A nanobody against a bacterial LpdD-like protein

The target was a bacterial LpdD-like chaperone-like domain-containing protein: MQSIETIVSDSKRGYTLQGTVITLDNDDVVVVLGGGRDHIGAIGLAVPRPSLLDQNSISATTSVLTMPGHKDDEPAKYVSEKLAAATERNIAVITGIHYDNLAFTDLEILQKLWISLTEKIIVFINQK

The starting binder was a nanobody of 112 residues: EVQLVESGGGLVQAGGSLRLSCVASGISLEDTLNAWYRQPPGNERDWVATILEEEPTYADSVKGRFTVSRDNAKNTLYLQMNSLEPEDTATYYCWDFEENIWGQGTLVTVSS

A model of the two together, with the target as the first chain:
């Protein structure tokens, strides 16, 4: 079991997301995705599979468990699906992102951050 | 429609070179994560190289021999392959992260 942390930040508003990436001995990956006040908001489990639309493509089958009162299911689903498809590994993502007084217009900023974090994690996983 | 098309594969002697191209249509490759993968005959698809924000990364097996690059004006991803070895024989695929799409592949065969 090995772990590494990666961080992305928005320069205009200063939001920060971090991912702790844990590689298991069988090549499964667990990601703890946090930002602001970290917590358990949602869990995504994604398993890679060949795409039904294109036999040369890889997609993923994803299950999401959500804690009551939390909206972390979107990043949990996105990050787990994208990682599983890109790396062909079983991926579990635990998400907990909370910023006090988050403006609705800033939600798009957070979305861009977890997309960027996903890209950085893919680069990290491929180098292993 | 969104599409990636690889070309430039073929038969080459060991020690030789090839340049693969992947032309994108319906999407822009600029500022997104793109990669090359390969599938050796009878084996699973392996990662070869990635480019993110013009920063390339490579699998250990190809480092120093292969170079990934992107021409944003032509919307094209390249893989320059030098010092080819028989173990490099595979179908090579390009991949785009944003749309999660793959090309149809181009076959590279390296003979002894």
């Amino acid at each position: 079991m090995q772990s590494i942390e990666t961080i992305v930040s928005d320069s205009k508003r200063g939001y920060t997301l971090q991912g702790t990436v844990i590689t298991l001995d069988n090549d499964d990956v667990v990601v703890v995705l946090g930002g602001g006040r970290d917590h358990i908001g949602a869990i995504g489990l994604a398993v890679p599979r060949p795409s039904l639309l294109d036999q040369n493509s890889i997609s993923a089958t994803t299950s999401v468990l959500t804690m009551p009162g939390h909206k972390d299911d979107e990043p949990a689903k996105y990050v787990s699906e994208k990682l599983a498809a890109a790396t062909e590994r079983n991926i579990a993502v635990i998400t907990g992102i909370h910023y006090d007084n988050l403006a609705f217009t800033d939600l798009e900023i957070l979305q861009k951050l977890w997309i960027s974090l996903t890209e950085k994690i893919i680069v990290f996983i491929n180098q292993k | 429609e969104v599409q990636l098309v690889e070309s430039g594969g073929g038969l080459v002697q060991a020690g030789g070179s090839l340049r693969l191209s992947c032309v994108a249509s319906g999407i822009s490759l600029e500022d997104t994560l793109n990669a090359w993968y390969r599938q050796p005959p009878g084996n699973e698809r392996d990662w070869v190289a990635t480019i993110l924000e013009e920063e390339p990364t490579y699998a250990d097996s190809v480092k120093g021999r292969f170079t990934v690059s992107r021409d944003n004006a032509k919307n094209t991803l390249y893989l320059q392959m030098n010092s080819l070895e028989p173990e490099d024989t595979a179908t090579y695929y390009c991949w785009d992260f944003e749309e999660n799409i793959w090309g149809q592949g181009t076959l590279v065969t390296v003979s002894s």

All structures and the effects of all changes were computed rather than measured. Numbering ran sequentially along each chain, without an antibody scheme.

The site was mostly helical. The binder's L33 (CDR1), L52 (CDR2) and F97 (CDR3) lay against a target helix bearing T118, E119, I122 and V123, while its W47, T50 and T57 met the target's N126 and Q127 further along. CDR3 and framework residues also reached the target's helical K82 and A86 and its stretch from N56 to I58.

1. The binder was altered by F97V, and its predicted grip on the target loosened. F97 had rested against the target's K82, T118, E119 and I122, with a backbone hydrogen bond to K82. The mutant could not be placed reliably, but valine was probably too short to span this patch.

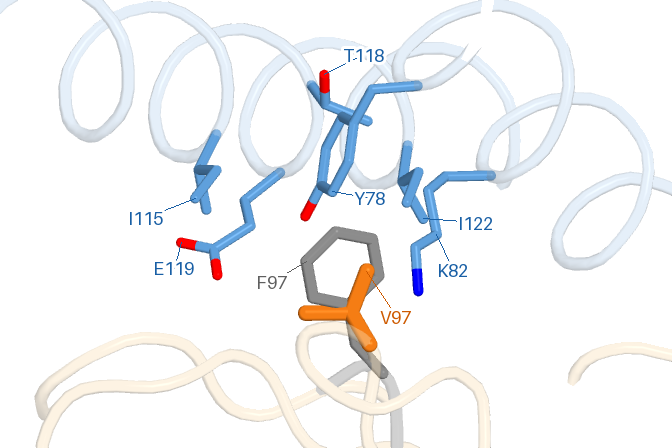
F97V is shown with the old side chain in gray, the new in orange, and target residues including K82, E119 and I122 in blue. Here and below, any dashes link polar atoms that lie close in one sampled model; only those that persist from model to model count as bonds in the text.

2. Where L52Y was made, the computed affinity fell steeply. The leucine had lain against the target's E119 and V123. No dependable arrangement emerged for the mutant; a long, rigid ring may have been hard to accommodate there.

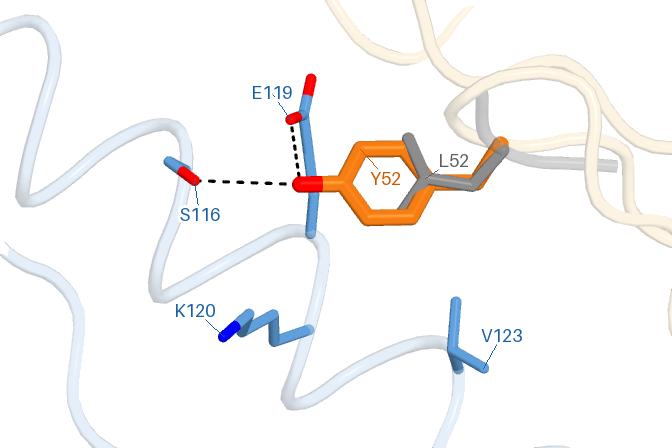
L52Y is shown with the target's S116, E119, K120 and V123.

3. Given F97H, the binder was predicted to bind far worse. Its position became uncertain. Histidine kept a flat ring, but a smaller, more polar one, presumably a poor partner for the target's I122 and the hydrocarbon stem of K82.

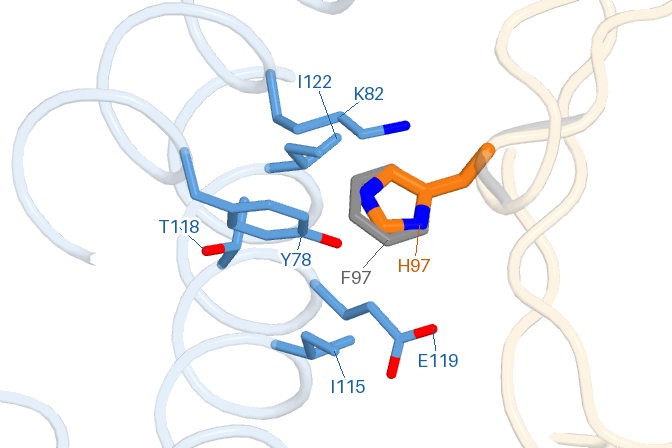
F97H is laid onto the earlier pose beside the target's K82, E119 and I122.

4. L33R and T57D together were expected to weaken binding greatly. L33 had touched the target's E119 and I122, and T57 its Q127. Both positions acquired charges, which are costly to bury, but the new contacts were unresolved and this mutant could not separate the two effects.

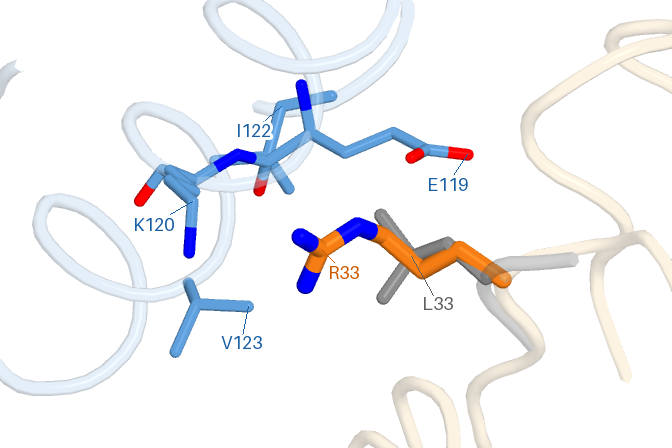
L33R is laid onto the earlier pose beside the target's E119, I122 and V123.

5. Put simply, L33I made the modelled binder stick much less tightly. No reliable complex was obtained. Isoleucine matches leucine in size but branches nearer the backbone, which suggested that the fit against the target's E119 and I122 depended on shape.

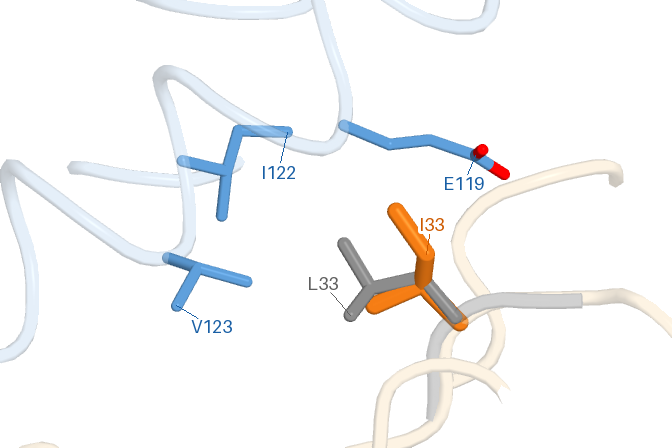
L33I is overlaid on the earlier pose with the target's E119, I122 and V123.

6. The binder was altered by F97A, and its predicted grip loosened severely. Its placement was unclear, but a lone methyl group could hardly have replaced the ring between the target's K82 and I122.

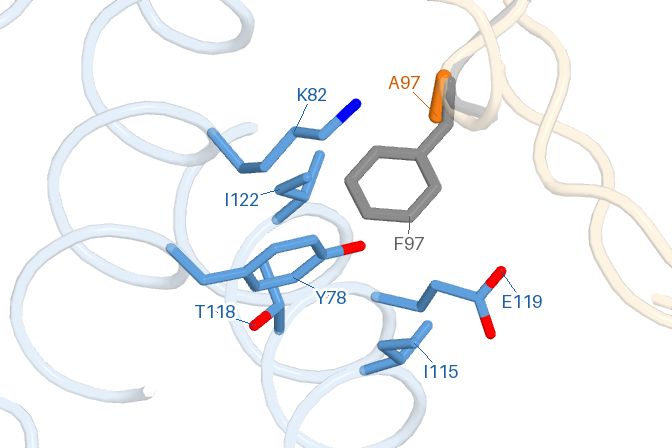
F97A is overlaid on the earlier pose with the target's K82, T118 and I122.

7. Where T32S and L52G were made, the computed affinity dropped sharply. T32, in CDR1, had only grazed the target's E119, whereas L52 had pressed on E119 and V123. Removing the leucine side chain seemed the likelier cause, although neither change was tried alone and the mutant's geometry was uncertain.

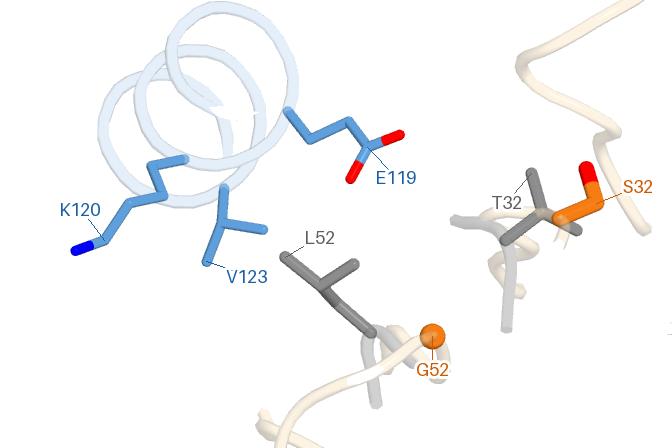
L52G and T32S are shown with the target's E119, K120 and V123.

8. Given E98R in CDR3, the binder was predicted to bind better. The glutamate had made a backbone hydrogen bond to the target's K82; arginine instead lay against I115 and formed a salt bridge with E119. Replacing a negative charge near that acidic residue plausibly helped. The binder's L33 gained a backbone hydrogen bond to the target's E119 and its L52 a contact with K120, while its F97 lost the backbone bond to K82. This became the best design so far.

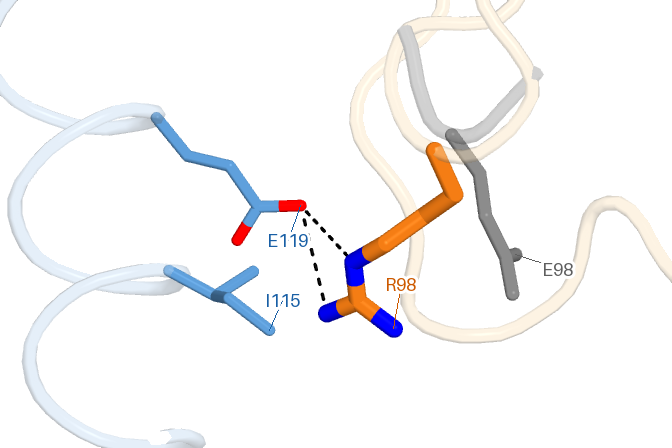
E98R is shown with the target's I115 and E119.

9. T50N and T57S, added in CDR2, were expected to improve binding greatly. In the E98R design, T50 had only brushed the target's V123 and N126; asparagine rested on V123 and hydrogen-bonded to N126. Serine kept the contact with the target's Q127 and added a hydrogen bond. The binder's L33 also reached the target's V123, while its Y37 lost a bond to the A86 backbone. Pairing the two target amides offered a likely explanation, though neither change could be credited alone. Both joined E98R in the best design so far.

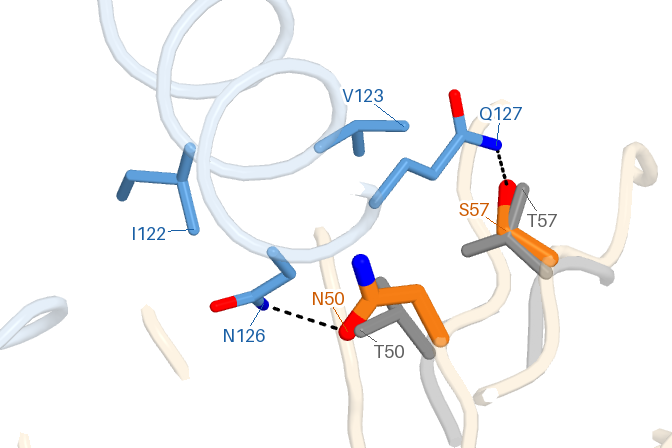
T50N and T57S are shown with the target's V123, N126 and Q127.

10. Put simply, L52P made the modelled binder stick far less tightly than the best design so far. L52 had by now covered the target's E119, K120 and V123. The mutant had no trustworthy placement; proline may have both shortened the reach and distorted CDR2.

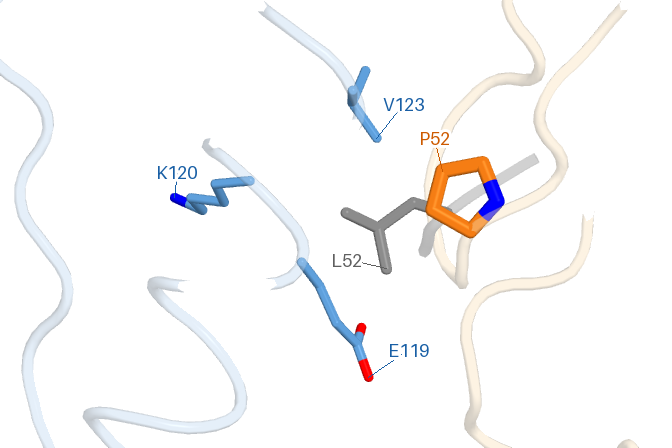
L52P is shown with the target's E119, K120 and V123.

11. The binder was altered by L33Y, and its predicted grip loosened greatly. L33 had nestled among the target's E119, I122 and V123. The new contacts could not be established, but tyrosine was probably too bulky for that space.

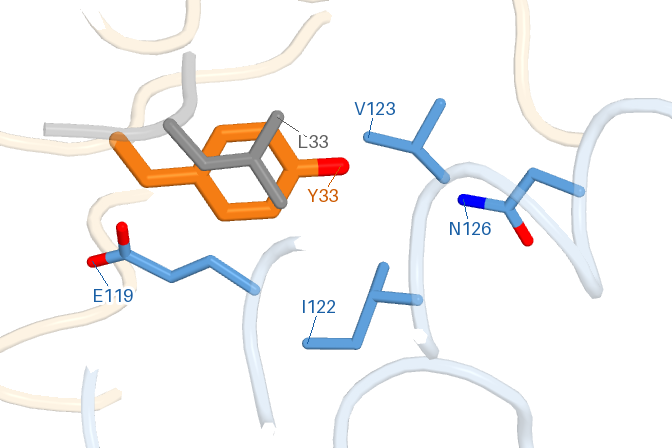
L33Y is shown with the target's E119, I122, V123 and N126.

12. Where F97I was made, the computed affinity fell heavily. Isoleucine still touched the target's K82, E119 and I122 and regained the backbone bond to K82, but missed Y78 and T118, which the ring had reached. Among other shifts, the binder's Y37 gained hydrogen bonds to the target's A86 and N126, while its N50 and N100 lost theirs to N126 and I58. A smaller hydrophobic residue apparently unsettled the wider interface.

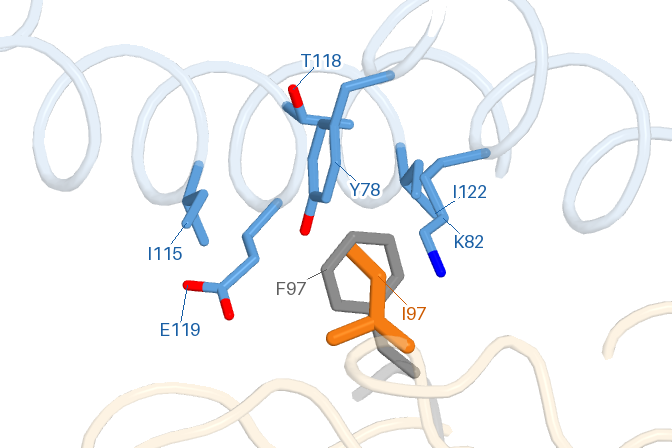
F97I is shown with the target's Y78, K82, T118, E119 and I122.

13. Given L33I, the best design so far was predicted to bind far worse, as the starting design had been. The mutant again lacked a credible position. Gains elsewhere had seemingly not relaxed the need for leucine's shape against the target's E119, I122 and V123.

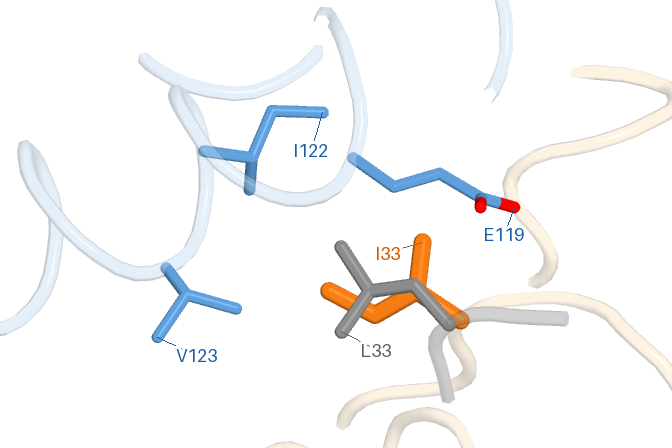
L33I is shown with the target's E119, I122 and V123.

14. L52Y, retried in this background, was expected to weaken binding severely. Tyrosine kept leucine's contacts with the target's E119, K120 and V123 and added a hydrogen bond to S116. The binder's Y37 and Y93 gained contacts with the target's A86 and N56 respectively, while its W102 and G103 lost contacts with N56. These exchanges did not readily explain so large a loss.

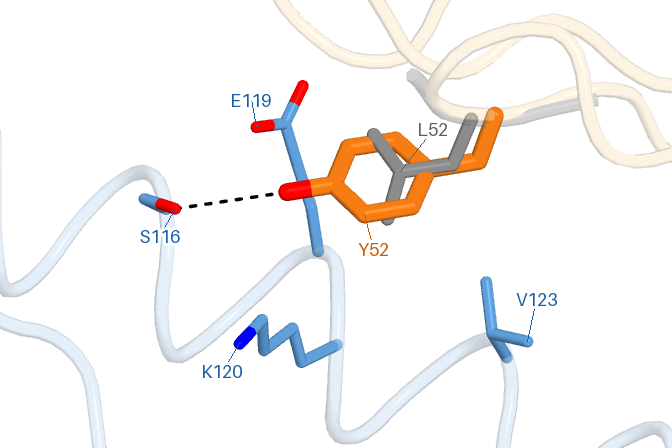
L52Y is shown with the target's S116, E119, K120 and V123.

15. Put simply, F97Y made the modelled binder stick much less tightly. Only a hydroxyl was added, yet the complex became ill-defined. The space among the target's Y78, K82, T118, E119 and I122 perhaps offered that group neither room nor a partner.

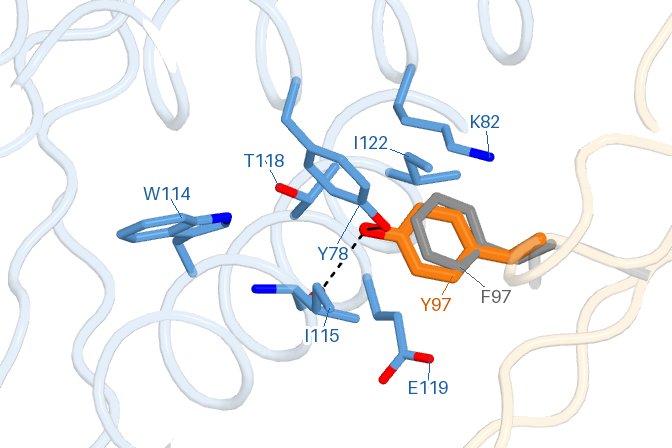
F97Y is shown with the target's Y78, K82, W114, I115 and T118.

16. The binder was altered by L33P, and its predicted grip loosened sharply. Besides its side-chain contacts, L33 had made a backbone hydrogen bond to the target's E119. Proline, rigid and lacking an amide hydrogen, may have disturbed both, though no reliable structure showed this.

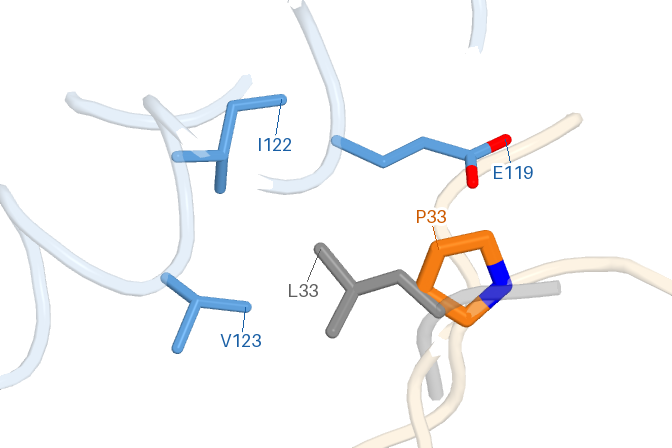
L33P is shown with the target's E119, I122 and V123.

17. Where L33R was made without T57D, the computed affinity plunged. The arginine could not be located with confidence. Although the target's E119 lay nearby, a long, charged side chain probably suited its I122 and V123 much less than leucine had.

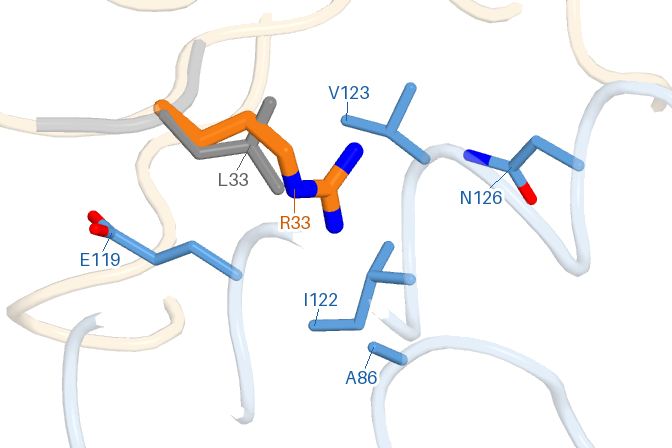
L33R is laid onto the earlier pose beside the target's A86, E119, I122 and V123.

18. Given R98Q, the binder was predicted to bind better. In the best design so far, R98 no longer made its earlier salt bridge and merely skimmed the target's K82. Glutamine formed a backbone hydrogen bond to K82, and the binder's F97 recovered its own. A neutral residue may have let CDR3 settle more easily beside the lysine. The change was kept.

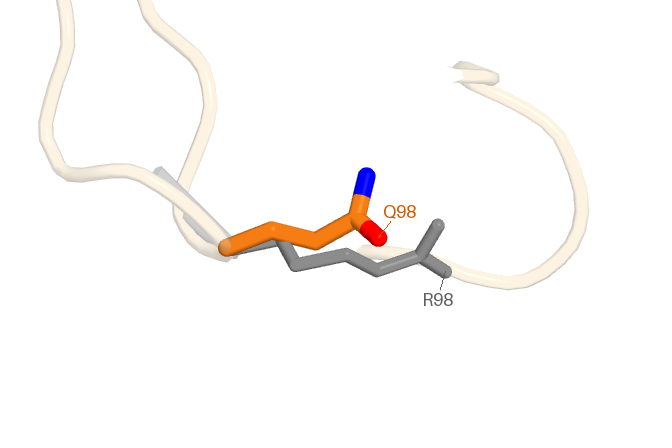
R98Q is shown with no target residue close enough to be drawn.

The best design overall carried T50N, T57S and E98Q relative to the start, and was predicted to bind far better, with a confidently modelled interface: EVQLVESGGGLVQAGGSLRLSCVASGISLEDTLNAWYRQPPGNERDWVANILEEEPSYADSVKGRFTVSRDNAKNTLYLQMNSLEPEDTATYYCWDFQENIWGQGTLVTVSS

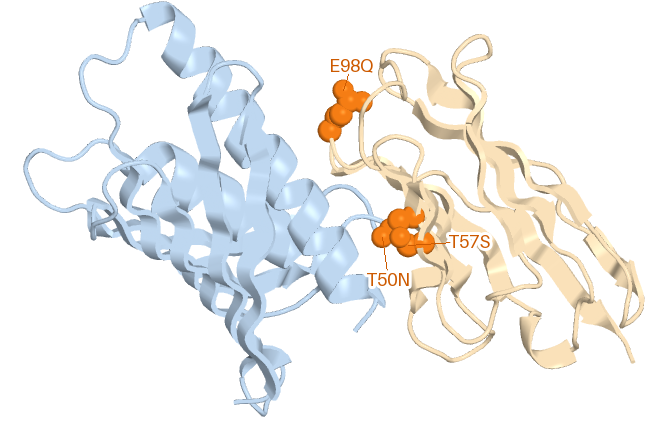
The final complex is shown with the target in pale blue, the binder in pale orange and the changed side chains as orange spheres.

The predictions favored a closely fitted hydrophobic core on the binder: L33 against the target's E119, I122 and V123, L52 against its E119, K120 and V123, and F97 reaching from its Y78 and K82 to T118, E119 and I122. Every replacement tried at these positions fared worse, which argued against smaller, bulkier, more polar or differently branched side chains, and against proline at 33 or 52.

Around that core, the predictions favored neutral polar residues. The binder's N50 and S57, tested together, hydrogen-bonded to the target's N126 and Q127. At binder position 98, beside the target's K82, glutamine was preferred to arginine, and arginine to glutamate. The binder's R45, N100, W102 and G103 held the target's N56 to I58 stretch, with W95 on its A86 and W47 on its N126 and Q127, but these were never varied, so their preferences remained unknown.